# Nanobody substitutions against a tail assembly protein

The target is a tail assembly protein: MTAETDDKVVVRMEDLRRLGYCSGGVRAFFARRNMDYGAFLRDGIGEDELRATGDGMALAAIEEARNGRK

The starting nanobody, numbered sequentially rather than by an antibody scheme: QVQLQESGGGLVQPGGSLRLSCTASESISSLSFMGWYRQISGKERELVARIFISIDPPDYSDSVKGRFTITRDNTKNTVYLQMNSLKRGDTAVYYCNAELVRGGRVLNIWGQGTQVTVSS

The two are predicted to dock like this:
């Protein structure tokens, strides 16, 4: 077994706040999809999991995390 | 540290079936997804199938759609790949893979691989 660090984008709450997303809406989005909101707050969420949702706001969040921290 | 253990590979005739299993050393509910990549000799490792912890449907590569089915059993921390209608082109080392997100970073976790050989 090997664990390798990956260059994939991780989205965190601060990225969503920069886009103006409200915490209640984010929490509800996670709950509807059986995604762990607590784990998201602690560690973030990877772009592949968000991309799988197909949601436009989630896709925008990935791009914000990729570009907006610079 | 999460470890992955594969089993179920082997030799099978074209048209046959195999079922691969991958068991995680910790709860799979803490992983973003689990799945399978394969490496055909002389080629790069490619995605075969992955299943998310969320309600989102599994991803399959086009080459296996309709023939392979990925499922999970959270109580056994195990993911299964049912491979039907196997073709000689499916011969490869199959690697279990999982994603863990921790501290703002993606960790990719890999099993040791199990050989699947489709030959008459």
């Amino acid at each position: 077994m090997t664990a390798e660090t990956d260059d994939k984008v991780v989205v965190r709450m601060e990225d969503l706040r920069r886009l103006g997303y409200c915490s209640g809406g984010v929490r509800a989005f996670f709950a509807r999809r059986n995604m762990d909101y607590g784990a998201f707050l602690r560690d973030g969420i990877g772009e592949d999991e968000l991309r799988a949702t197909g949601d436009g706001m989630a896709l925008a969040a990935i791009e914000e995390a990729r570009n907006g921290r610079k | 540290q999460v470890q992955l253990q594969e089993s179920g590979g082997g030799l099978v005739q074209p048209g046959g079936s195999l079922r691969l299993s991958c068991t995680a050393s910790e709860s799979i509910s803490s992983l973003s997804f689990m799945g399978w990549y394969r490496q055909i000799s002389g080629k790069e490792r490619e995605l075969v199938a992955r299943i998310f912890i969320s309600i989102d449907p599994p991803d399959y590569s086009d080459s296996v759609k309709g023939r392979f089915t990925i499922t999970r059993d959270n109580t056994k921390n195990t993911v299964y790949l049912q491979m039907n209608s196997l073709k000689r082109g499916d011969t490869a080392v199959y690697y279990c893979n999982a994603e863990l997100v921790r501290g703002g970073r993606v960790l990719n976790i890999w099993g040791q691989g199990t050989q699947v050989t489709v030959s008459s």

All structures and binding effects here are computed predictions, and experiments might show otherwise.

## CDR3 and the neighbouring loops

Q: The first mutant combines S32F, G104A, L107P and I109T. Binder Ser32 hydrogen-bonds to target Glu49, and Gly104 pairs backbones with target Asp43. Leu107 grazes target Glu4 and Thr5, while Ile109 rests on target Met1. What happens?

A: The set is predicted to weaken binding greatly, and the nanobody cannot be placed reliably. Phenylalanine lacks serine's hydroxyl and proline constrains the backbone, so either could contribute.

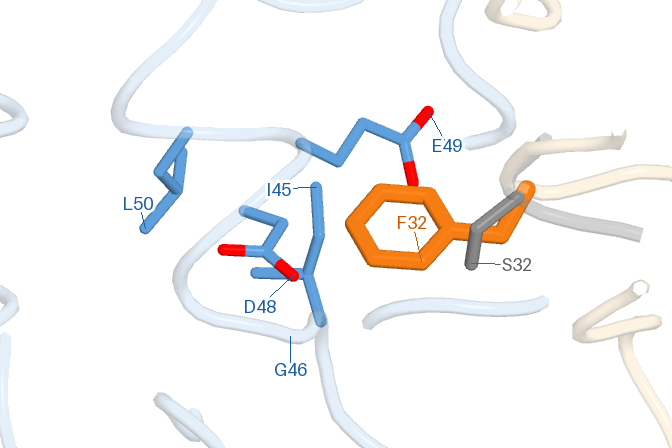
S32F overlaid on the earlier pose near target Asp48 and Glu49, with the old side chain gray, the new one orange and target residues blue. Here and below, any dashes link polar atoms that lie close in one sampled model; the text goes by what most predictions agree on, which may be fewer bonds.

Q: What do V101P, R102K and G103K do? In the binder, Val101 lies against target Val10, Arg102 brushes target Asp43, and the Gly103 backbone hydrogen-bonds to that aspartate.

A: Predicted binding weakens sharply, with no dependable arrangement to inspect. Proline may distort CDR3 where valine made a hydrophobic contact, although its effect is not isolated.

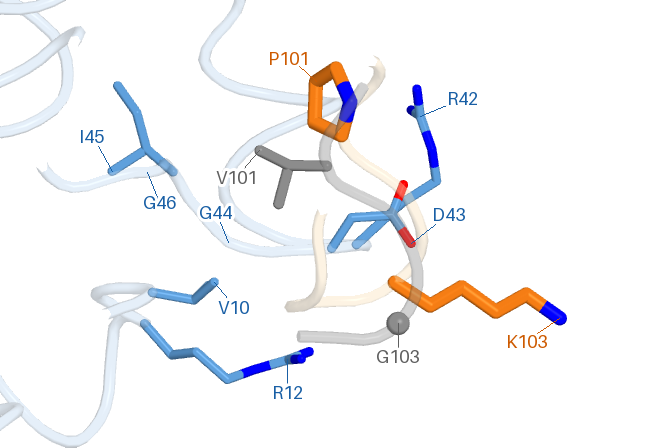
V101P and G103K overlaid on the earlier pose near target Val10 and Asp43.

Q: Binder Ile55 leans on target Arg33 and shares a backbone hydrogen bond with it, while Gly104 has a similar bond to target Asp43. How do I55L and G104Y fare?

A: Together they are predicted to weaken binding greatly. No trustworthy complex emerges, and the old contacts do not explain why, since both new residues could in principle keep the backbone bonds.

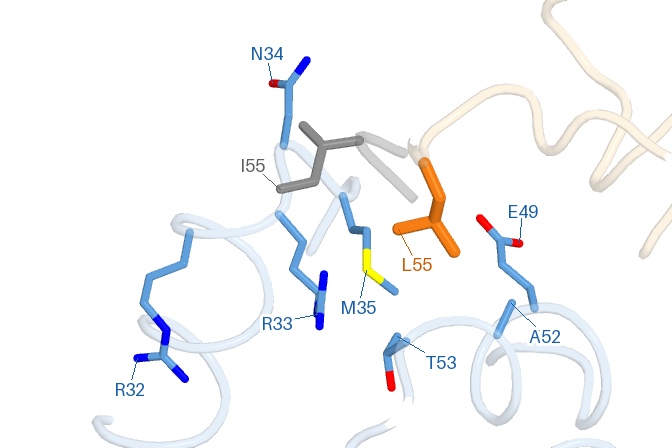
I55L beside target Arg33, Asn34 and Met35.

Q: V101W replaces the binder valine touching target Val10. N108Y replaces an asparagine that hydrogen-bonds to target Asp6 and the backbone of target Glu4. What follows?

A: Modelled binding becomes far weaker, and the new contacts are uncertain. Large aromatic rings may be hard to fit where CDR3 runs close to the target.

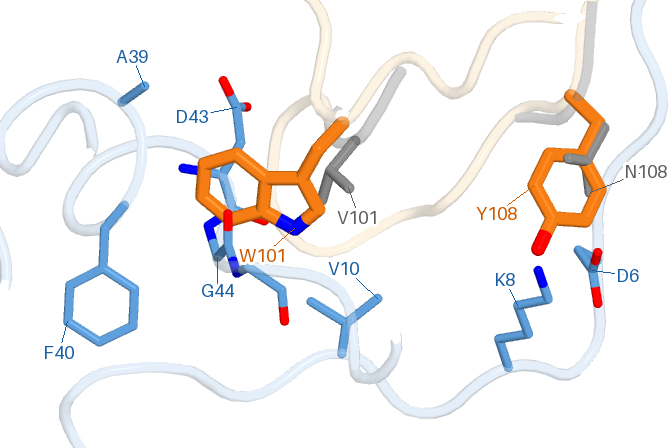
V101W and N108Y overlaid on the earlier pose near target Asp6, Lys8 and Val10.

## CDR2 and the target's helical residues

Q: Consider R50M, F52P, S54A and N108Y. Binder Arg50 forms a salt bridge with target Asp48 while sitting near the like charge of target Lys8. Phe52 contacts target Ala52, Ser54 contacts target Met35, and Asn108 bonds to target Glu4 and Asp6. What is the net effect?

A: The mutant is predicted to weaken binding substantially and has no settled position. Methionine removes a possible repulsion but also the salt bridge, which may matter more. The other substitutions could share responsibility.

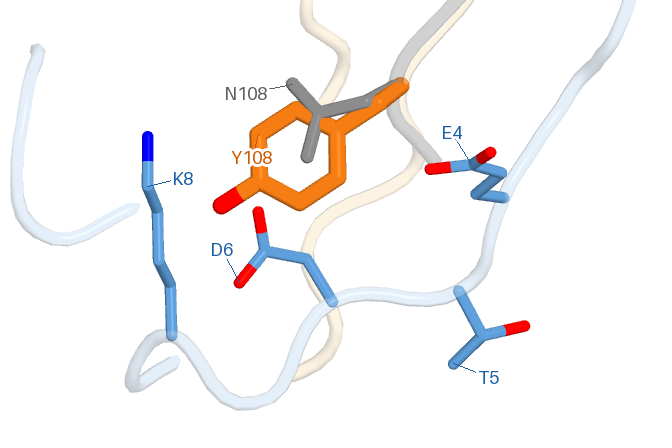
N108Y overlaid on the earlier pose near target Glu4 and Asp6.

Q: What about S32N, F52L and S54E? The original binder residues respectively hydrogen-bond to target Glu49, touch target Ala52 and touch target Met35.

A: Much weaker binding is predicted, without a reliable geometry. Glutamate may be unwelcome near the acidic target Glu49, and leucine may not replace the ring's broad surface.

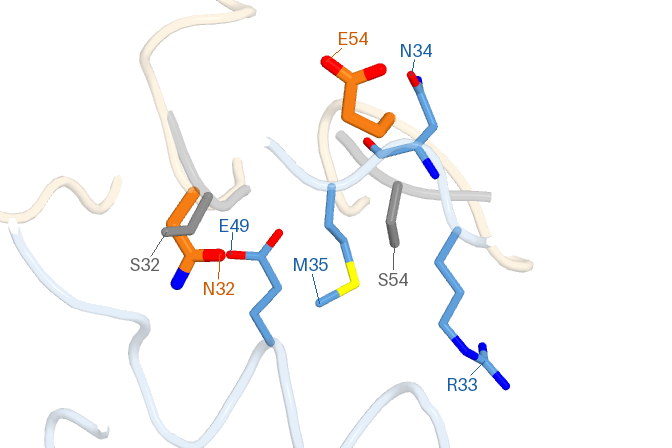
S32N and S54E overlaid on the earlier pose near target Met35 and Glu49.

Q: Binder Ile55 lies against target Arg33, while Arg102 skims target Asp43 and Gly104 bonds to its backbone. How does binding respond to I55R, R102L and G104T?

A: It is predicted to weaken greatly, leaving the contacts unresolved. Binder Arg55 could repel target Arg33, and branched threonine may not suit the loop's shape. The starting design remains the running best.

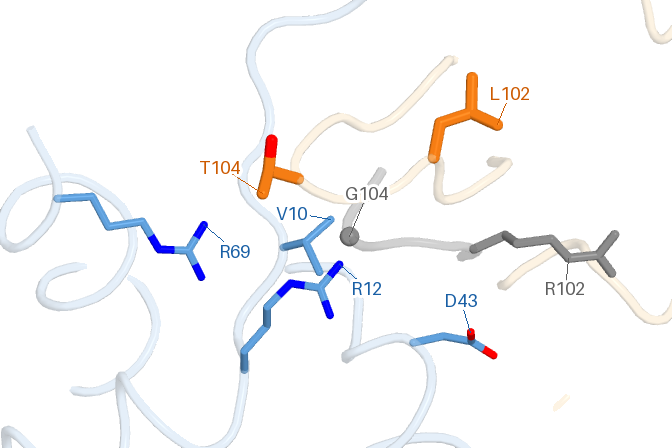
G104T and R102L near target Val10, Arg12 and Asp43.

## The CDR3 tip and the surrounding surface

Q: The next mutant pairs G104Y with V106I. Binder Gly104 bonds to the backbone of target Asp43. Val106 touches target Asp6 and Lys8 and pairs backbones with the former. What results?

A: The pair is predicted to strengthen binding and becomes the running best. Tyr104 keeps the backbone bond, spreads over target Val10, Arg12, Arg42, Asp43 and Gly44, and hydrogen-bonds to the backbones of target Leu41 and Arg42. Ile106 now meets target Lys8 and Val10.

The added surface apparently outweighs losing the hydrogen bonds of binder positions 106 and 108 and the contact of binder Gln3 with target Met1. G104Y fares very differently alongside I55L, so tyrosine alone cannot take the credit.

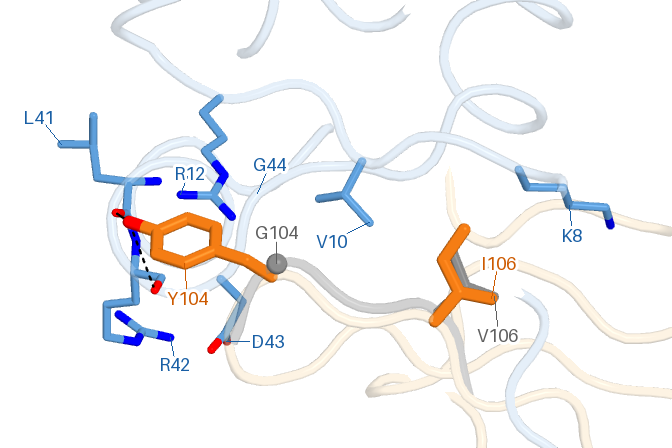
G104Y and V106I among target Lys8, Val10, Arg12 and Asp43.

Q: Binder Ser32 bonds to target Glu49, Arg105 makes a salt bridge with target Glu4, and Ile106 sits against target Lys8 and Val10. What do S32H, R105F and I106D bring?

A: They bring a large predicted weakening and no credible docking arrangement. Losing the salt bridge and putting a charge beside the nonpolar target Val10 are both plausible causes.

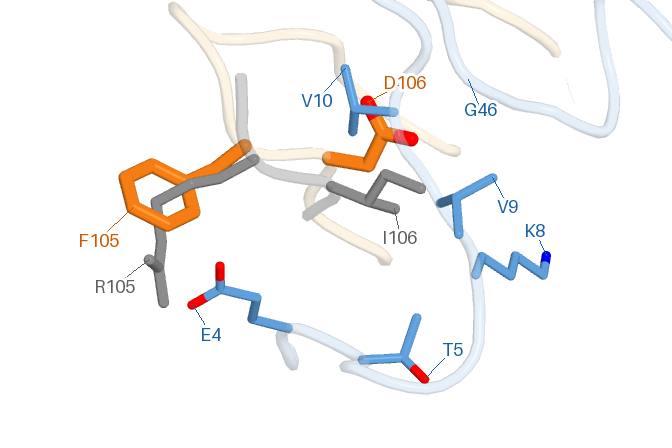
I106D and R105F overlaid on the earlier pose near target Glu4, Lys8 and Val10.

Q: I53V shortens a binder residue that lightly touches target Asn34 and Glu49, and I55E replaces the one resting on target Arg33. What is expected?

A: These substitutions are predicted to weaken binding greatly, and the placement is uncertain. Glutamate might seem a natural partner for arginine, but this spot may prefer a hydrocarbon side chain against the arginine's nonpolar stem.

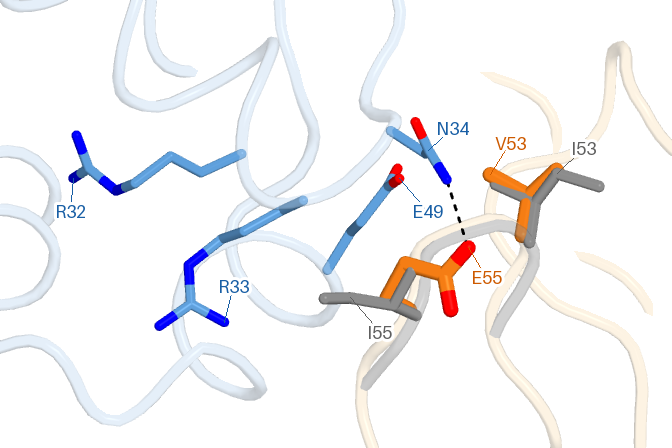
I55E and I53V near target Arg33, Asn34 and Glu49.

Q: How do R102H, Y104V and N108F compare with the running best? Binder Arg102 grazes target Asp43, Tyr104 covers the patch around target Arg12 and Asp43, and Asn108 skims target Met1 through Thr5.

A: Computed binding is far weaker, with no well-defined complex. Valine, like threonine, branches near the backbone and may strain position 104. An aromatic residue at 108 is also a recurring suspect.

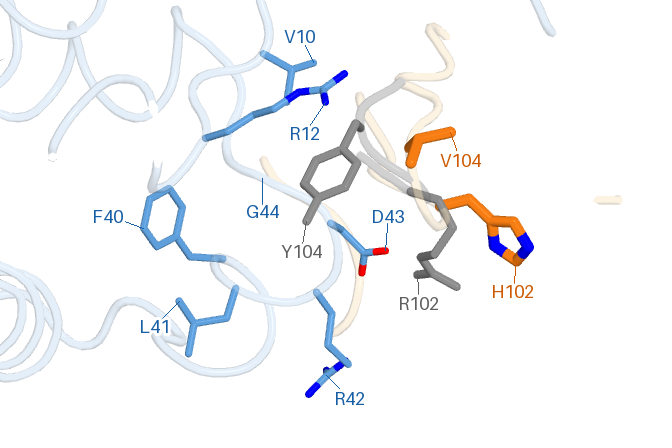
Y104V and R102H overlaid on the earlier pose near target Arg12 and Asp43.

## The patch around target Arg33 and Ala52

Q: Take I55L, D56L, G103V and N108D. Binder Ile55 contacts target Arg33, and Asp56 forms a salt bridge with that arginine while touching target Ala52 and Thr53. The Gly103 backbone bonds to target Asp43, and Asn108 brushes the target's N-terminus. Which way does binding move?

A: It is predicted to strengthen, and all four substitutions enter the running best. Leu55 keeps its contact and backbone bond with target Arg33 and adds target Asn34. Leu56 lies against target Ala52 and Thr53, Val103 retains the backbone bond, and Asp108 has no persistent partner.

The Asp56 salt bridge and Ser32 hydrogen bond disappear, but binder Arg50 is no longer close to target Lys8. Nonpolar contact in CDR2 may offset the losses, though no substitution is tested alone.

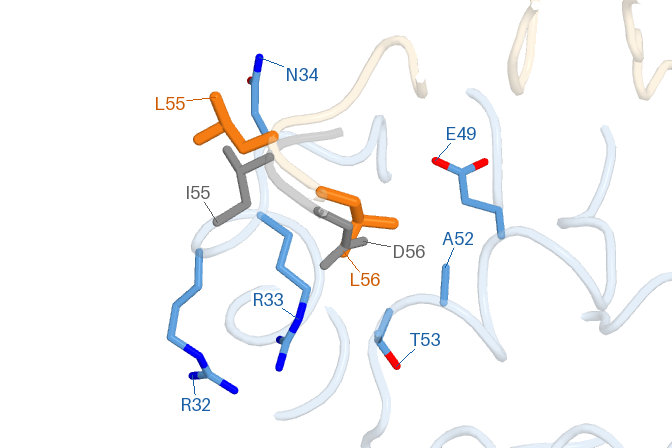
D56L and I55L beside target Arg33, Asn34, Ala52 and Thr53.

Q: Binder Arg50 pairs with target Asp48, Ser54 touches target Met35, and Leu55 meets target Arg33 and Asn34. Tyr104's contacts include a hydrogen bond to the backbone of target Leu41. What do R50G, S54Y, L55F and Y104F do?

A: The combination is predicted to weaken binding severely, and its contacts cannot be assigned. It removes the arginine's charge and the tyrosine's hydroxyl while possibly crowding CDR2 with rings.

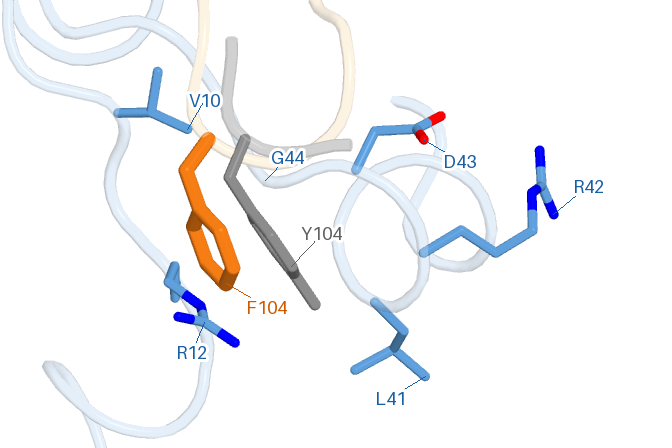
Y104F overlaid on the earlier pose near target Leu41 and Arg42.

Q: R50I, S54G, L55S and Y104F alter the same binder residues, whose target partners include Asp48, Met35, Arg33 and Leu41, respectively. How does this version fare?

A: Predicted binding weakens greatly, again without a dependable structure. Crowding is an unlikely explanation for these smaller residues. The missing salt bridge, common to every Arg50 mutant, and reduced nonpolar surface are better candidates.

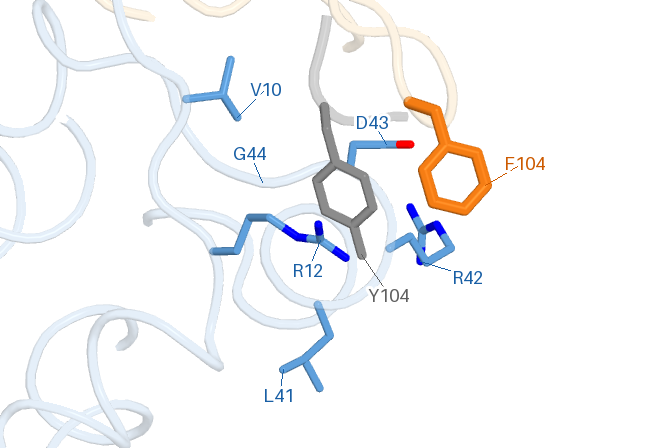
Y104F overlaid on the earlier pose near target Val10, Arg12 and Leu41.

Q: Binder Pro57 and Pro58 make no lasting target contact, and Val103 bonds through its backbone to target Asp43. What comes of P57V, P58I and V103G?

A: This mutant is predicted to strengthen binding and takes over as the running best. Val57 only grazes target Ala52, Ile58 has no regular partner, and the restored Gly103 keeps the bond.

Elsewhere, binder Ser32 regains target Glu49 and Phe52 adds target Asp48. Leu55 gains target Met35 but gives up target Asn34 and its backbone bond to target Arg33, while Leu56 leaves target Ala52. Removing the prolines may let CDR2 settle differently, although the glycine could also contribute.

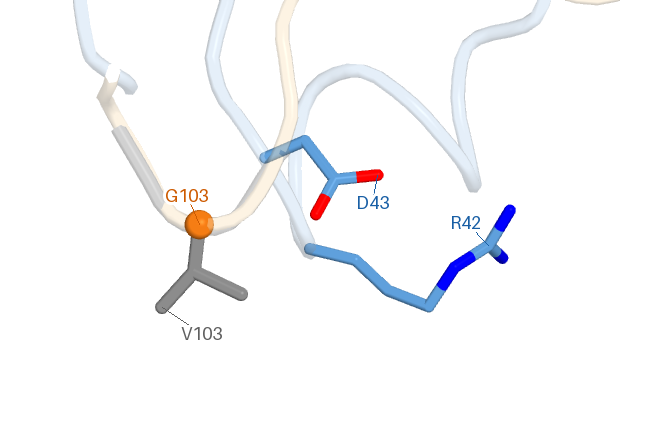
V103G beside target Arg42 and Asp43.

## The surface around target Val10 and Asp43

Q: What is the effect of S30T, Y104G and L107I? Binder Ser30 has no consistent contact, Tyr104 stretches across target Val10, Arg12 and Leu41 through Gly44, and Leu107 brushes target Thr2 and Ala3.

A: Predicted binding is essentially unchanged, so the running best stays. Thr30 remains unengaged, Ile107 grazes target Ala3, and Gly104 retains only the backbone bond to target Asp43. Binder Val101 gains contact with that aspartate, perhaps compensating. Despite its broad footprint, the tyrosine side chain appears dispensable here.

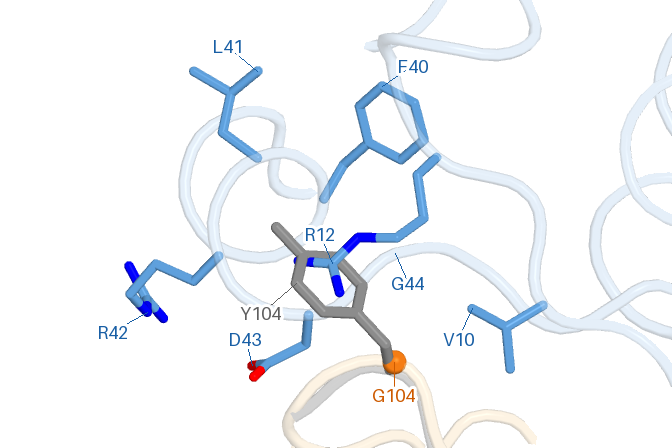
Y104G near target Val10, Arg12 and Asp43.

Q: Now Y104G removes that same ring alongside F52M and S54W. Binder Phe52 covers target Asp48, Glu49 and Ala52, while Ser54 lightly touches target Arg33 through Met35 and Glu49. What changes?

A: A large weakening of binding is predicted. Met52 holds only target Asp48, Trp54 merely skims target Asn34 and Glu49, and Leu55 loses target Arg33 and Thr53. Gly104 keeps its backbone bond. Since the previous mutant tolerates Y104G, disturbed CDR2 packing is the likelier cause.

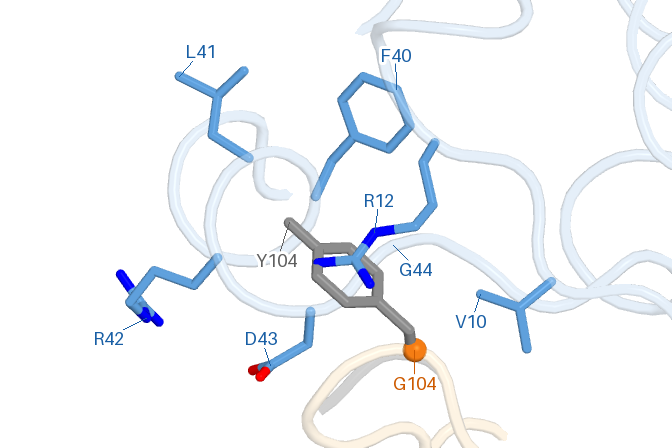
Y104G with target Leu41, Arg42 and Asp43.

Q: The backbones of binder Gly103 and Asp108 bond to target Asp43 and Ala3, respectively, and Ile106 contacts target Thr5, Lys8 and Val10. What do G103R, I106L and D108N do?

A: They leave modelled binding about level and are not carried forward. Arg103 preserves the backbone bond, which seems to need no particular side chain. Leu106 retains only target Val10, which Tyr104 releases, and Asn108 brushes target Thr2, Ala3 and Thr5. These losses apparently cost little overall.

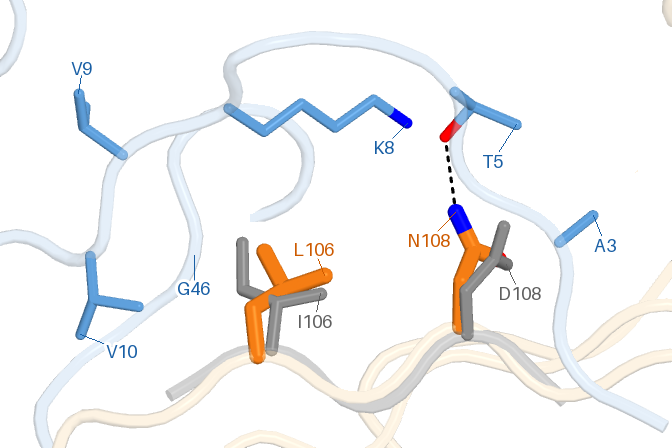
I106L and D108N near target Ala3, Thr5, Lys8 and Val10.

Q: Binder Val101 rests on target Val10, which Ile106 also touches along with target Thr5 and Lys8. How does the pair V101I and I106L fare?

A: It is predicted to weaken binding greatly. Ile101 shifts to target Asp43 and Ile45, while Leu106 meets target Lys8 and Val10. Tyr104 loses target Val10, and Leu55 loses target Arg33. Because the previous mutant tolerates I106L, suspicion falls on V101I, whose extra carbon may upset a close fit.

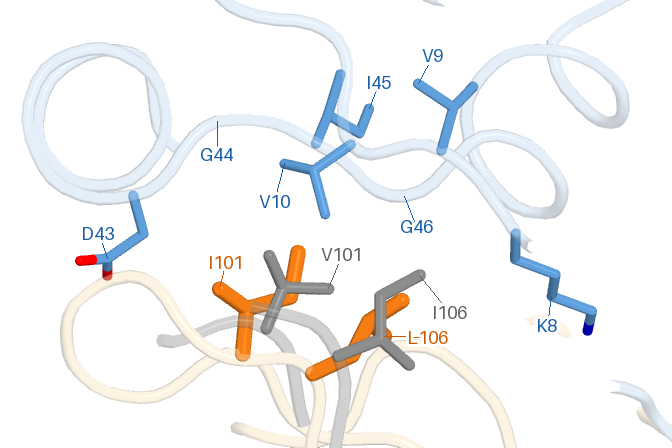
I106L and V101I among target Lys8, Val10, Asp43 and Ile45.

## The whole interface

The overall best carries I55L, D56L, P57V, P58I, G104Y, V106I and N108D. Its interface is modelled with confidence, and it is predicted to bind far more strongly than the starting design.

Its sequence is: QVQLQESGGGLVQPGGSLRLSCTASESISSLSFMGWYRQISGKERELVARIFISLLVIDYSDSVKGRFTITRDNTKNTVYLQMNSLKRGDTAVYYCNAELVRGYRILDIWGQGTQVTVSS

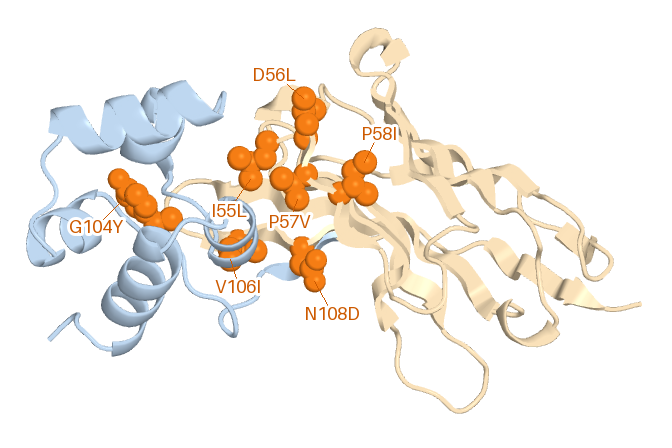
The final complex, with the target pale blue, the binder pale orange and side chains that differ from the start as orange spheres.

In CDR3, the predictions favor closely fitting hydrophobic residues around target Val10: valine at binder position 101 and isoleucine, or possibly leucine, at 106. Binder positions 103 and 104 hold target Asp43 through their backbones. Tyrosine at 104 adds surface, although glycine can serve. Binder Glu99 pairs with target Lys8, while Asp108 and Trp110 make backbone bonds to the target's N-terminus.

In the other loops, they favor binder Ser32 for hydrogen bonding to target Glu49, Arg50 for the salt bridge to target Asp48, aromatic Phe52, small Ser54 and aliphatic Leu55, followed by nonpolar residues other than proline at 56 to 58.

The predictions argue against charge at binder positions 55 and 106, proline or added bulk at 101, valine or threonine at 104, aromatic rings at 108, and replacing Ser32, Arg50, Phe52 or Ser54. All of these preferences are inferred from combined substitutions and depend on context: I55L with G104Y greatly weakens predicted binding in the starting nanobody, yet both belong to the best design.